Side-chain requirements of a minibinder against a histidine triad protein

A tyrosine on a β-strand was the only aromatic residue in the site studied on this histidine triad (HIT) protein from Alteromonadales. Beside it lay a short polar loop and a helix bearing both aliphatic and charged side chains.

The target sequence was: MTVVEQIVRREVDAVILYETDNVIAFLDHDPINLGHALICPKKPYHDFIDVPEDVMAEILLVARAIYRKIVKKYSSEGVSLLQNNGSFNELKHFHLHIFPRFNNDGFRWVSAEMGLQSMVKLQAEAIGLGDDGFV

The starting design, a helical minibinder of 86 residues, was: GREELKEIAIEVIREIMPDFPEDAADLFVEILDEDDLEYFKELYEYYKKNRSPSNFRMAFGLILFFMADAAEENPEFKELFEAYLQ

Modelled complex:
């Protein structure tokens, strides 16, 4: 049983922002910035590709509503969305992060220092991702 | 424009909440800014593609979500909204 399932059952406390038949949204208790929320399917789909299309559409519709409320409440300079899959999904349950962003808020991408890629290298990288096999 | 978006928002409220008073709905859509009105258009387009009971409840709840915010900002709307919830 995942922690999200326990929150749906009210077995674990959470500050619930919104709840539908298939979706629950609640505040992250360890936020990147105040107002950081998690939007989850109620069923324990693990990864992005496991979530049924209709449930994902509900998740995104809820996310767009929360986005508008975040911008109004915090007067944020932006909003970031993030979703981890595979071994990086520590909850073992799909959860879409949404949180307000501010200049100098300390959240940033950290890269492996691959540097800028030439067009030739990018074209080579695309093999198997989006060439003639994608149709 | 804004007037067309208000008409769309009224249409979605009329379809999802047929018992919601017309004067309350008129006041509500005047409170919404243009970004919120655009969201109602998106919500209505989503709902029209699939009018399932689950999508109905989702649309109903999301409309209430925005009405609760409007009630916090506008005392006249708050009275109308709370009367409806009774």
């Amino acid at each position: 049983m995942t922690v999200v399932e326990q929150i749906v059952r009210r077995e674990v406390d959470a500050v619930i922002l919104y709840e539908t038949d298939n979706v629950i949204a609640f505040l992250d208790h360890d936020p990147i910035n105040l107002g950081h929320a998690l939007i989850c399917p109620k069923k324990p789909y693990h990864d992005f590709i496991d979530v049924p299309e209709d449930v994902m559409a509900e998740i995104l519709l809820v996310a767009r509503a929360i986005y508008r409320k975040i911008v109004k409440k915090y007067s944020s300079e932006g909003v970031s969305l993030l979703q981890n899959n595979g071994s990086f999904n520590e909850l073992k349950h799909f959860h879409l992060h949404i949180f307000p962003r501010f200049n100098n808020d300390g959240f940033r991408w950290v890269s492996a220092e691959m540097g800028l890629q030439s067009m030739v290298k990018l074209q080579a990288e695309a093999i198997g991702l989006g060439d003639d096999g994608f149709v | 424009g804004r007037e067309e978006l208000k008409e769309i928002a009224i249409e979605v409220i009329r379809e999802i909440m047929p018992d919601f008073p017309e004067d309350a709905a008129d006041l509500f859509v005047e409170i919404l800014d243009e970004d919120d009105l655009e969201y109602f258009k998106e919500l209505y387009e989503y709902y029209k593609k699939n009018r399932s009971p689950s999508n109905f409840r989702m649309a109903f709840g999301l409309i209430l979500f925005f009405m609760a915010d409007a009630a916090e900002e506008n005392p006249e709307f708050k009275e109308l909204f709370e009367a409806y919830l009774q």

All structures and effects on binding described here were computed rather than measured. Each step applied one or more substitutions to the working design, the best sequence found up to that point. The starting design itself could not be placed on the target with confidence.

The first step introduced D to E at position 35, Y to T at position 39 and E to D at position 42, and predicted binding stayed about the same. All three lay in binder helix 3. E35 formed a salt bridge with target K72, T39 rested against target A65, and D42 paired with target R64 and R68. These plausible contacts brought no clear advantage, and the starting design was retained.

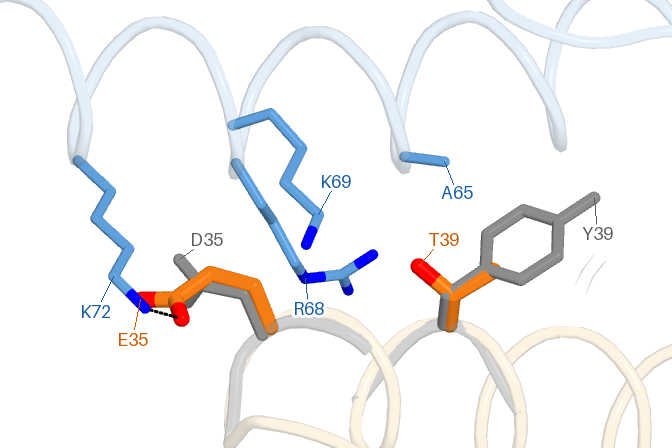
Y to T at position 39 and D to E at position 35, with old side chains in gray, new ones in orange, and target A65, R68, K69 and K72 in blue. Dashes in these pictures mark polar contacts in a single prediction; the text goes by what most predictions agree on, which may be fewer bonds.

Introducing Y to W at position 84 greatly raised the predicted affinity. The binder now had a defined placement, with helices 3 and 4 against the target, yet W84 in helix 5 made no consistent target contact. The contacts therefore did not explain the gain, although the larger ring may have steadied the binder's own fold. This variant became the working design.

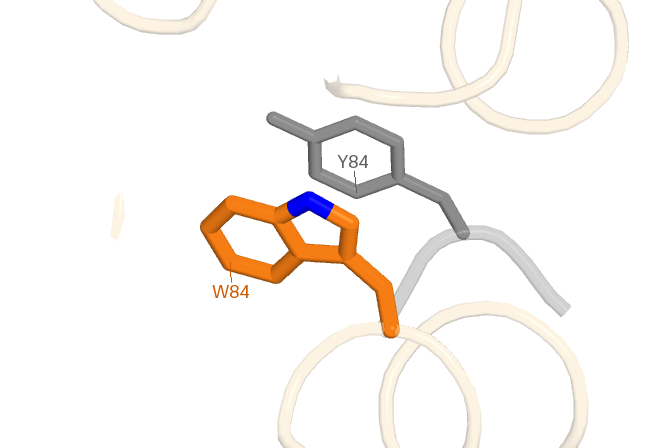
Y to W at position 84, with no target residue near enough to be drawn.

In the next step, D to Q at position 33, Y to W at position 39 and R to K at position 57 sharply lowered predicted binding. Binder D33 and R57 had formed salt bridges with target K72 and D21, respectively. Binder Y39 had lain against target R64, A65 and R68 while hydrogen bonding to the backbone of L61. The variant could not be placed reliably and was discarded. The lost charge or the bulkier ring could have been responsible, but their effects were not separated.

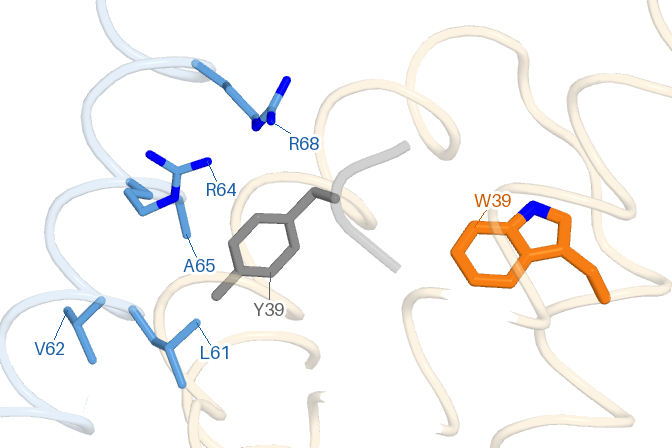
Y to W at position 39, beside target L61, V62, R64, A65 and R68.

According to the model, L to V at position 62 probably lowered affinity by a wide margin. Binder L62, in helix 4, had packed against target Y18 and V62, where strand and helix met, and with valine no dependable complex emerged. The shorter, β-branched residue presumably failed to reach this hydrophobic patch, and it is also less suited to a helix.

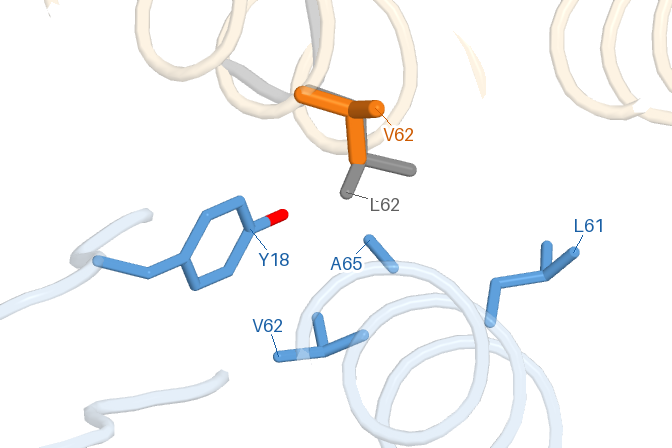
L to V at position 62, beside target Y18, L61, V62 and A65.

When E to D at position 34 was introduced, the prediction was looser binding. Neither side chain held a contact with the target from this position in helix 3, but the interface shifted elsewhere. Binder Y39 gained contact with target L61, and binder M58 with target Y18 and T20, whereas binder S54, L62 and F65 lost target N22, V62 and L17, respectively. The effect thus appeared to be indirect, and E34 was kept.

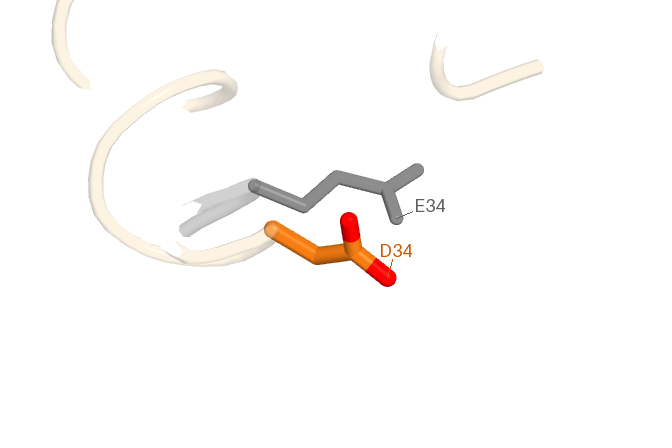
E to D at position 34, with no target residue within drawing range.

Introducing D to S at position 35 lowered the modelled affinity severely and left the binding mode unresolved. Binder D35 had hydrogen bonded to target R68 through its backbone, which serine could also do, so that contact did not account for the loss. The working design was unchanged.

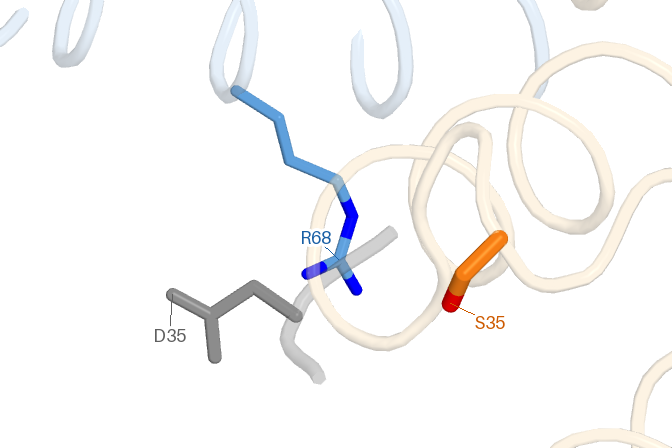
D to S at position 35, beside target R68.

Made together, D to L at position 35, E to A at position 42 and F to H at position 65 greatly reduced computed binding. Binder E42 had formed salt bridges with target R64 and R68, while binder F65 in helix 4 had spanned target L17, Y18, A65, I66 and K69. Removing two acids near a basic helix and putting a polar ring on a largely hydrophobic surface could each have contributed. No reliable complex remained, and the set was dropped.

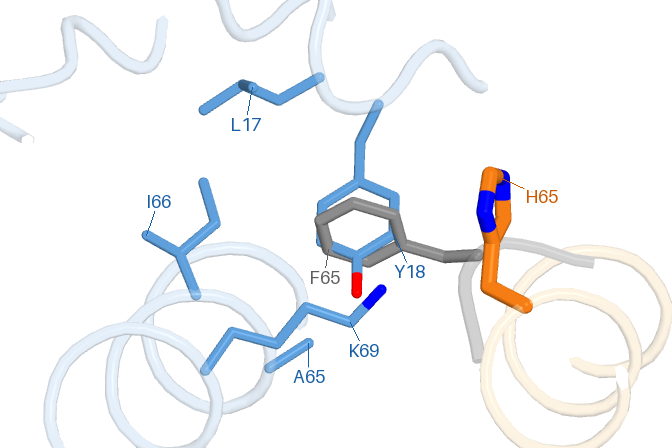
F to H at position 65, among target L17, Y18, A65, I66 and K69.

The model indicated that M to Y at position 58 with F to W at position 66 probably weakened affinity a great deal. In helix 4, M58 had lain against target E58 and L61, and F66 against target A65. Both replacements were bulkier, and the loss of a defined placement suggested crowding at one or both sites. Neither was kept.

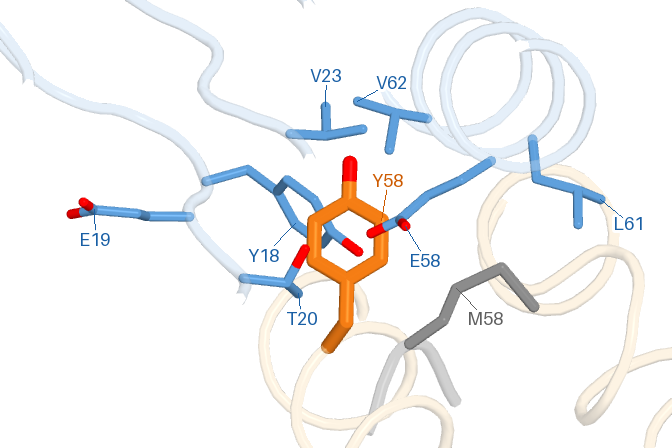
M to Y at position 58, with target residues including Y18, T20, E58, L61 and V62.

With D to Y at position 36, G to W at position 61 and D to N at position 69, much looser binding was predicted. Binder D36 and D69 had paired with target K72 and K69, respectively, and binder G61 had only grazed target Y18 and T20. The substitutions removed both charges and put the largest side chain where there had been none. Any of them might have explained why the binder no longer settled on the target, and all were discarded.

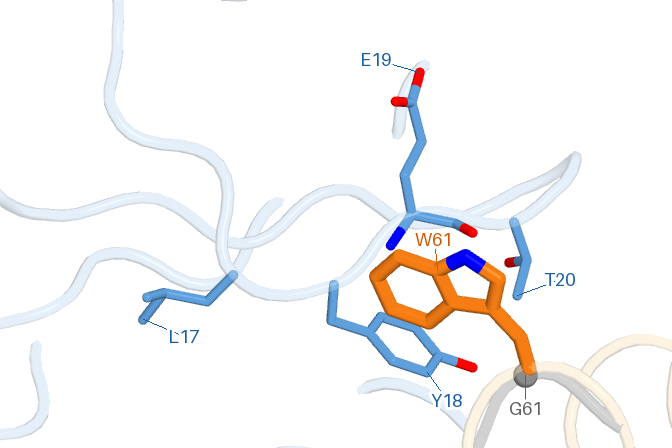
G to W at position 61, beside target L17, Y18, E19 and T20.

Introducing L to A at position 62 cut the predicted affinity steeply, again leaving no trustworthy complex. Alanine favors helices, so poor helix formation could not readily explain both this result and that of valine. The simpler inference was that leucine's length was needed to reach target Y18 and V62, and leucine stayed.

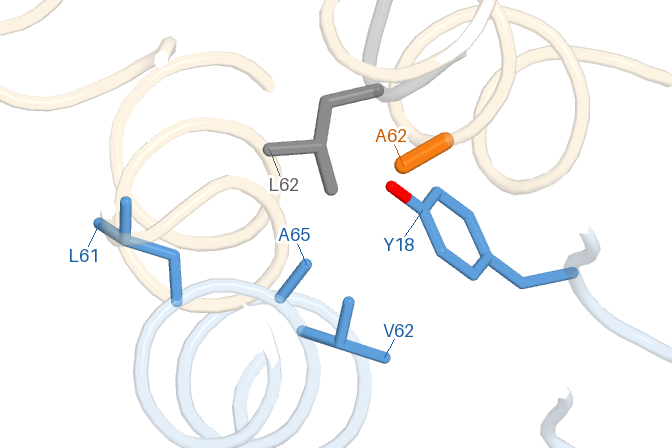
L to A at position 62, beside target Y18, L61, V62 and A65.

The pairing of D to Q at position 33 with Y to V at position 46 lowered modelled binding substantially. It removed the charge by which a binder loop had engaged target K72, along with the helix 3 ring that had covered target A57 and L61. The variant had no clear placement and was dropped. Both sets containing Q33 had fared badly, but neither isolated its effect.

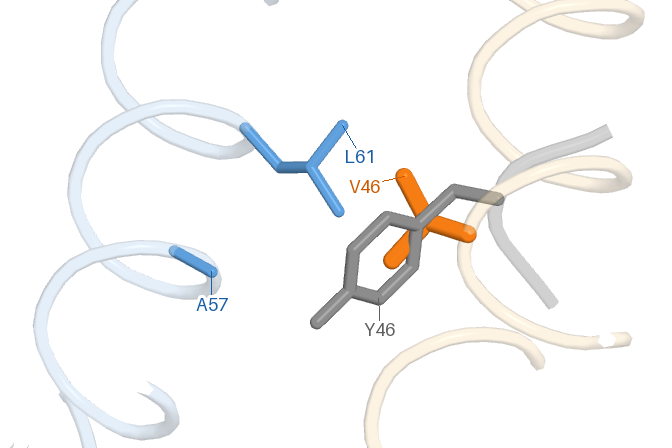
Y to V at position 46, beside target A57 and L61.

According to the model, K to N at position 49 with G to A at position 61 probably boosted affinity greatly. Position 49 made no persistent target contact before or after. Binder A61, however, packed against target Y18, which glycine had only brushed, and binder Y39 gained packing with target L61. A methyl group plausibly filled a small gap too narrow for tryptophan and stiffened helix 4, although a contribution from N49 could not be excluded. Both substitutions entered the working design.

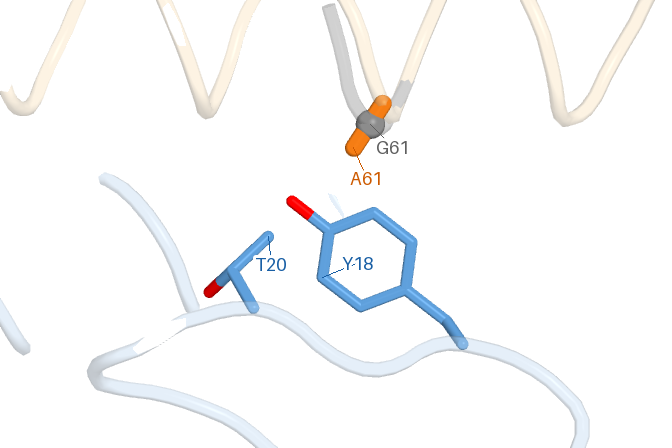
G to A at position 61, beside target Y18 and T20.

When I to L at position 10 and D to S at position 35 were introduced, predicted binding became far looser. Binder I10, in helix 1, had no regular target contact, and binder D35 had still made its backbone hydrogen bond to target R68. The placement became uncertain, as it had with S35 alone, though altered packing within the binder might also have mattered. The pair was rejected.

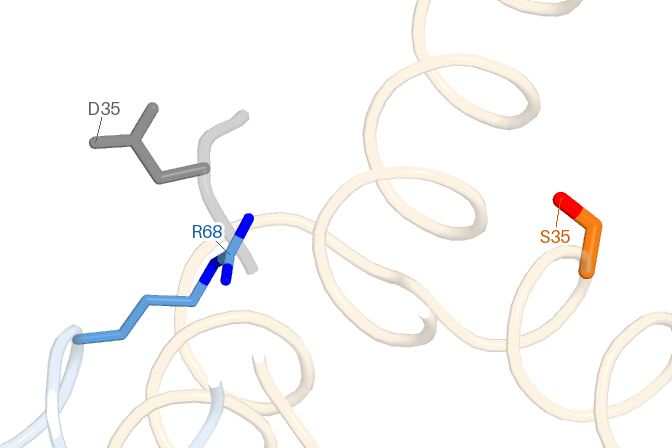
D to S at position 35, shown with target R68.

Introducing F to L at position 20, D to S at position 35 and R to K at position 57 raised the predicted affinity. Binder S35 kept the backbone hydrogen bond to target R68 and added one from its side chain. Binder K57 preserved the salt bridge with target D21, and L20, in a binder loop, held no target contact. The new hydrogen bond may have helped, but serine had twice accompanied large losses, so any benefit seemed to depend on the surrounding sequence in a way the contacts did not reveal. All three substitutions were carried forward.

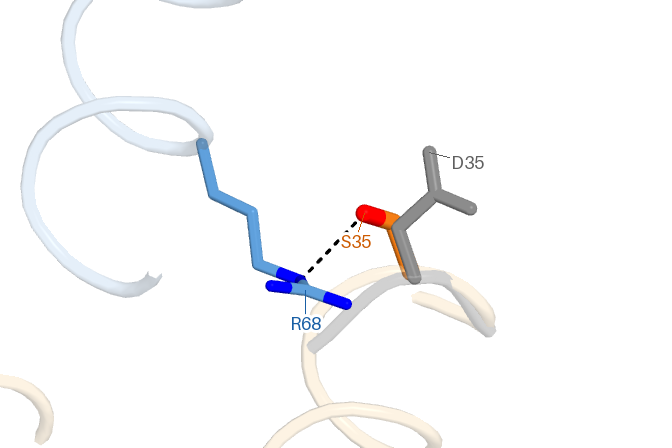
D to S at position 35, next to target R68.

In the following step, Y to L at position 46 and F to Y at position 65 strongly reduced computed binding. Binder Y46 had covered target A57 and L61, while binder F65 had occupied its broad patch between strand and helix, with a backbone hydrogen bond to target K69. A buried hydroxyl at position 65 or reduced coverage at position 46 could have explained the lack of a well-defined complex. Neither substitution was retained.

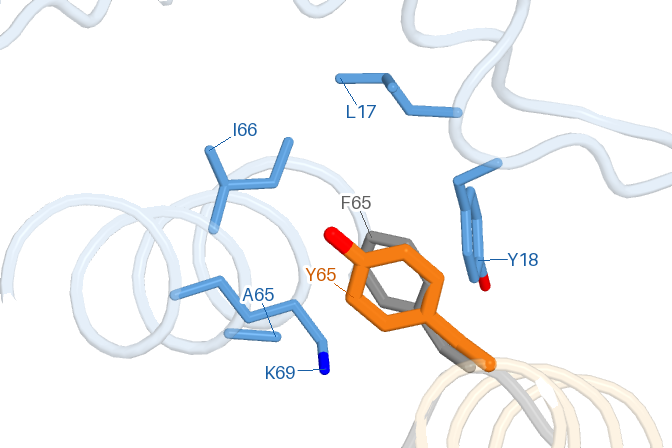
F to Y at position 65, among target L17, Y18, A65, I66 and K69.

The model suggested that S to W at position 35, M to Y at position 58 and F to Y at position 65 probably lowered affinity drastically. The serine hydroxyl that had bonded to target R68 was gone, a rigid ring replaced the flexible methionine beside target E58 and L61, and position 65 again carried a polar group. The variant could not be positioned with confidence and was set aside. Every replacement of binder M58 or F65 had fared poorly, though always in company with other changes.

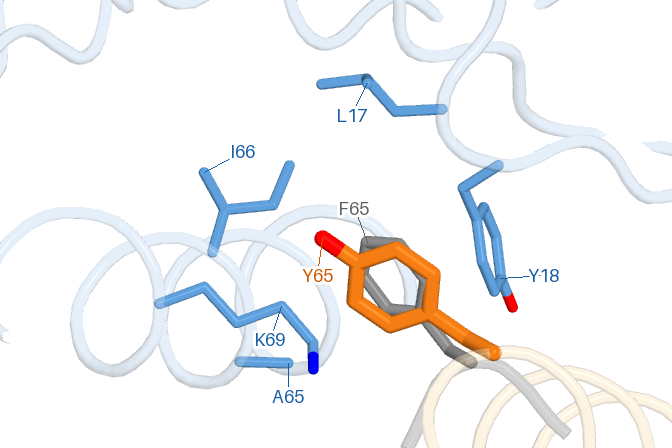
F to Y at position 65, shown with target L17, Y18, A65, I66 and K69.

On introducing Y to F at position 39 and E to L at position 42, the prediction was much looser binding. Binder F39 still lay against target L61, R64, A65 and R68, but lacked the hydroxyl that had bonded to the backbone of L61. Binder L42 touched target L61 and R64 in place of the salt bridges to R64 and R68. Hydrophobic contact apparently could not make up for these polar interactions, although the two losses could not be weighed separately. The working design stood.

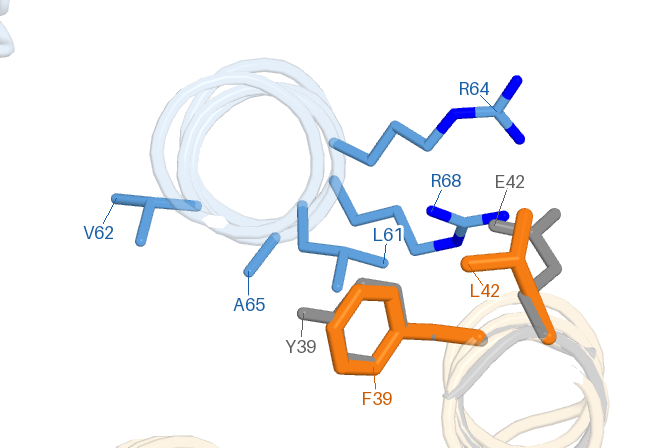
Y to F at position 39 and E to L at position 42, beside target L61, V62, R64, A65 and R68.

Introducing F to L at position 66 greatly lowered the expected affinity. The phenylalanine had rested on target A65, whereas leucine found no lasting contact. Binder Y39 also lost its packing with target L61, and new packing between binder D69 and target K69 did not compensate. The ring was probably needed to reach the small target alanine and support the neighboring interface, and it was kept.

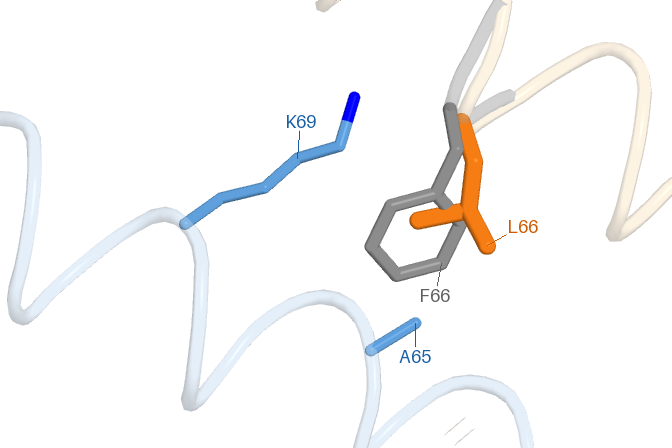
F to L at position 66, beside target A65 and K69.

The substitution E to R at position 38 lowered predicted binding. Both side chains only skimmed target R68 from helix 3, but in the variant binder E42 lost its salt bridge to that residue. The added positive charge may have repelled the target arginine or competed for E42. The substitution was not adopted.

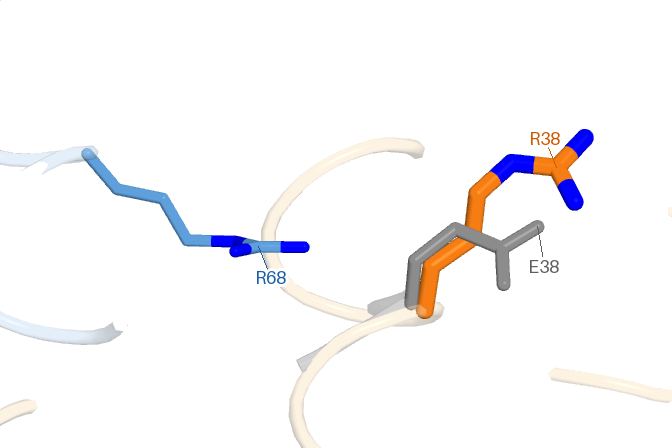
E to R at position 38, beside target R68.

The best design overall carried F to L at position 20, D to S at position 35, K to N at position 49, R to K at position 57, G to A at position 61 and Y to W at position 84. It was predicted to bind far better than the starting design, through a confidently modelled interface.

Its sequence was: GREELKEIAIEVIREIMPDLPEDAADLFVEILDESDLEYFKELYEYYKNNRSPSNFKMAFALILFFMADAAEENPEFKELFEAWLQ

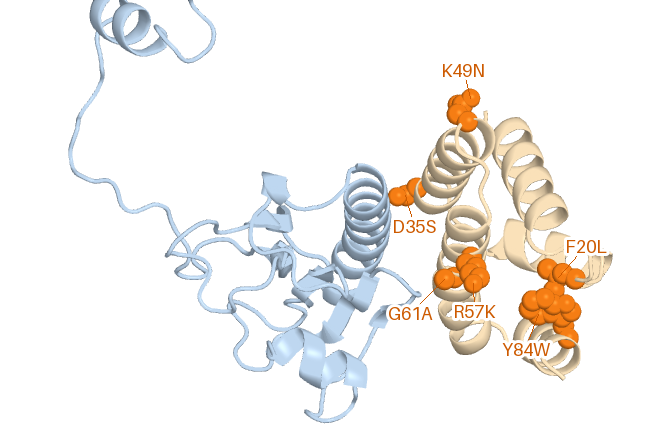
The whole final complex, with the target in pale blue, the binder in pale orange, and side chains that differ from the start as orange spheres.

Taken together, the predictions favored a closely fitted hydrophobic center on binder helices 3 and 4. Single substitutions supported leucine at position 62, against target Y18 and V62, and phenylalanine at position 66, against target A65. Combined substitutions pointed less directly to phenylalanine at position 65, a small alanine at 61, a flexible methionine at 58, and tyrosines at 46 and 39, the latter bonding to the target backbone. Around this center they favored complementary charges, with binder D33 and D36 facing target K72, binder E42 facing target R64 and R68, binder D69 facing target K69, and a basic residue at position 57 facing target D21. Binder S54 and S35 added hydrogen bonds to target N22 and R68, although S35 was favored only alongside binder L20 and K57. Away from the interface, tryptophan was preferred at position 84. The changes the predictions argued against were shortening the central hydrophobic side chains, crowding them with larger rings, adding polarity at position 65, and removing or reversing negative charge opposite the target's basic helix.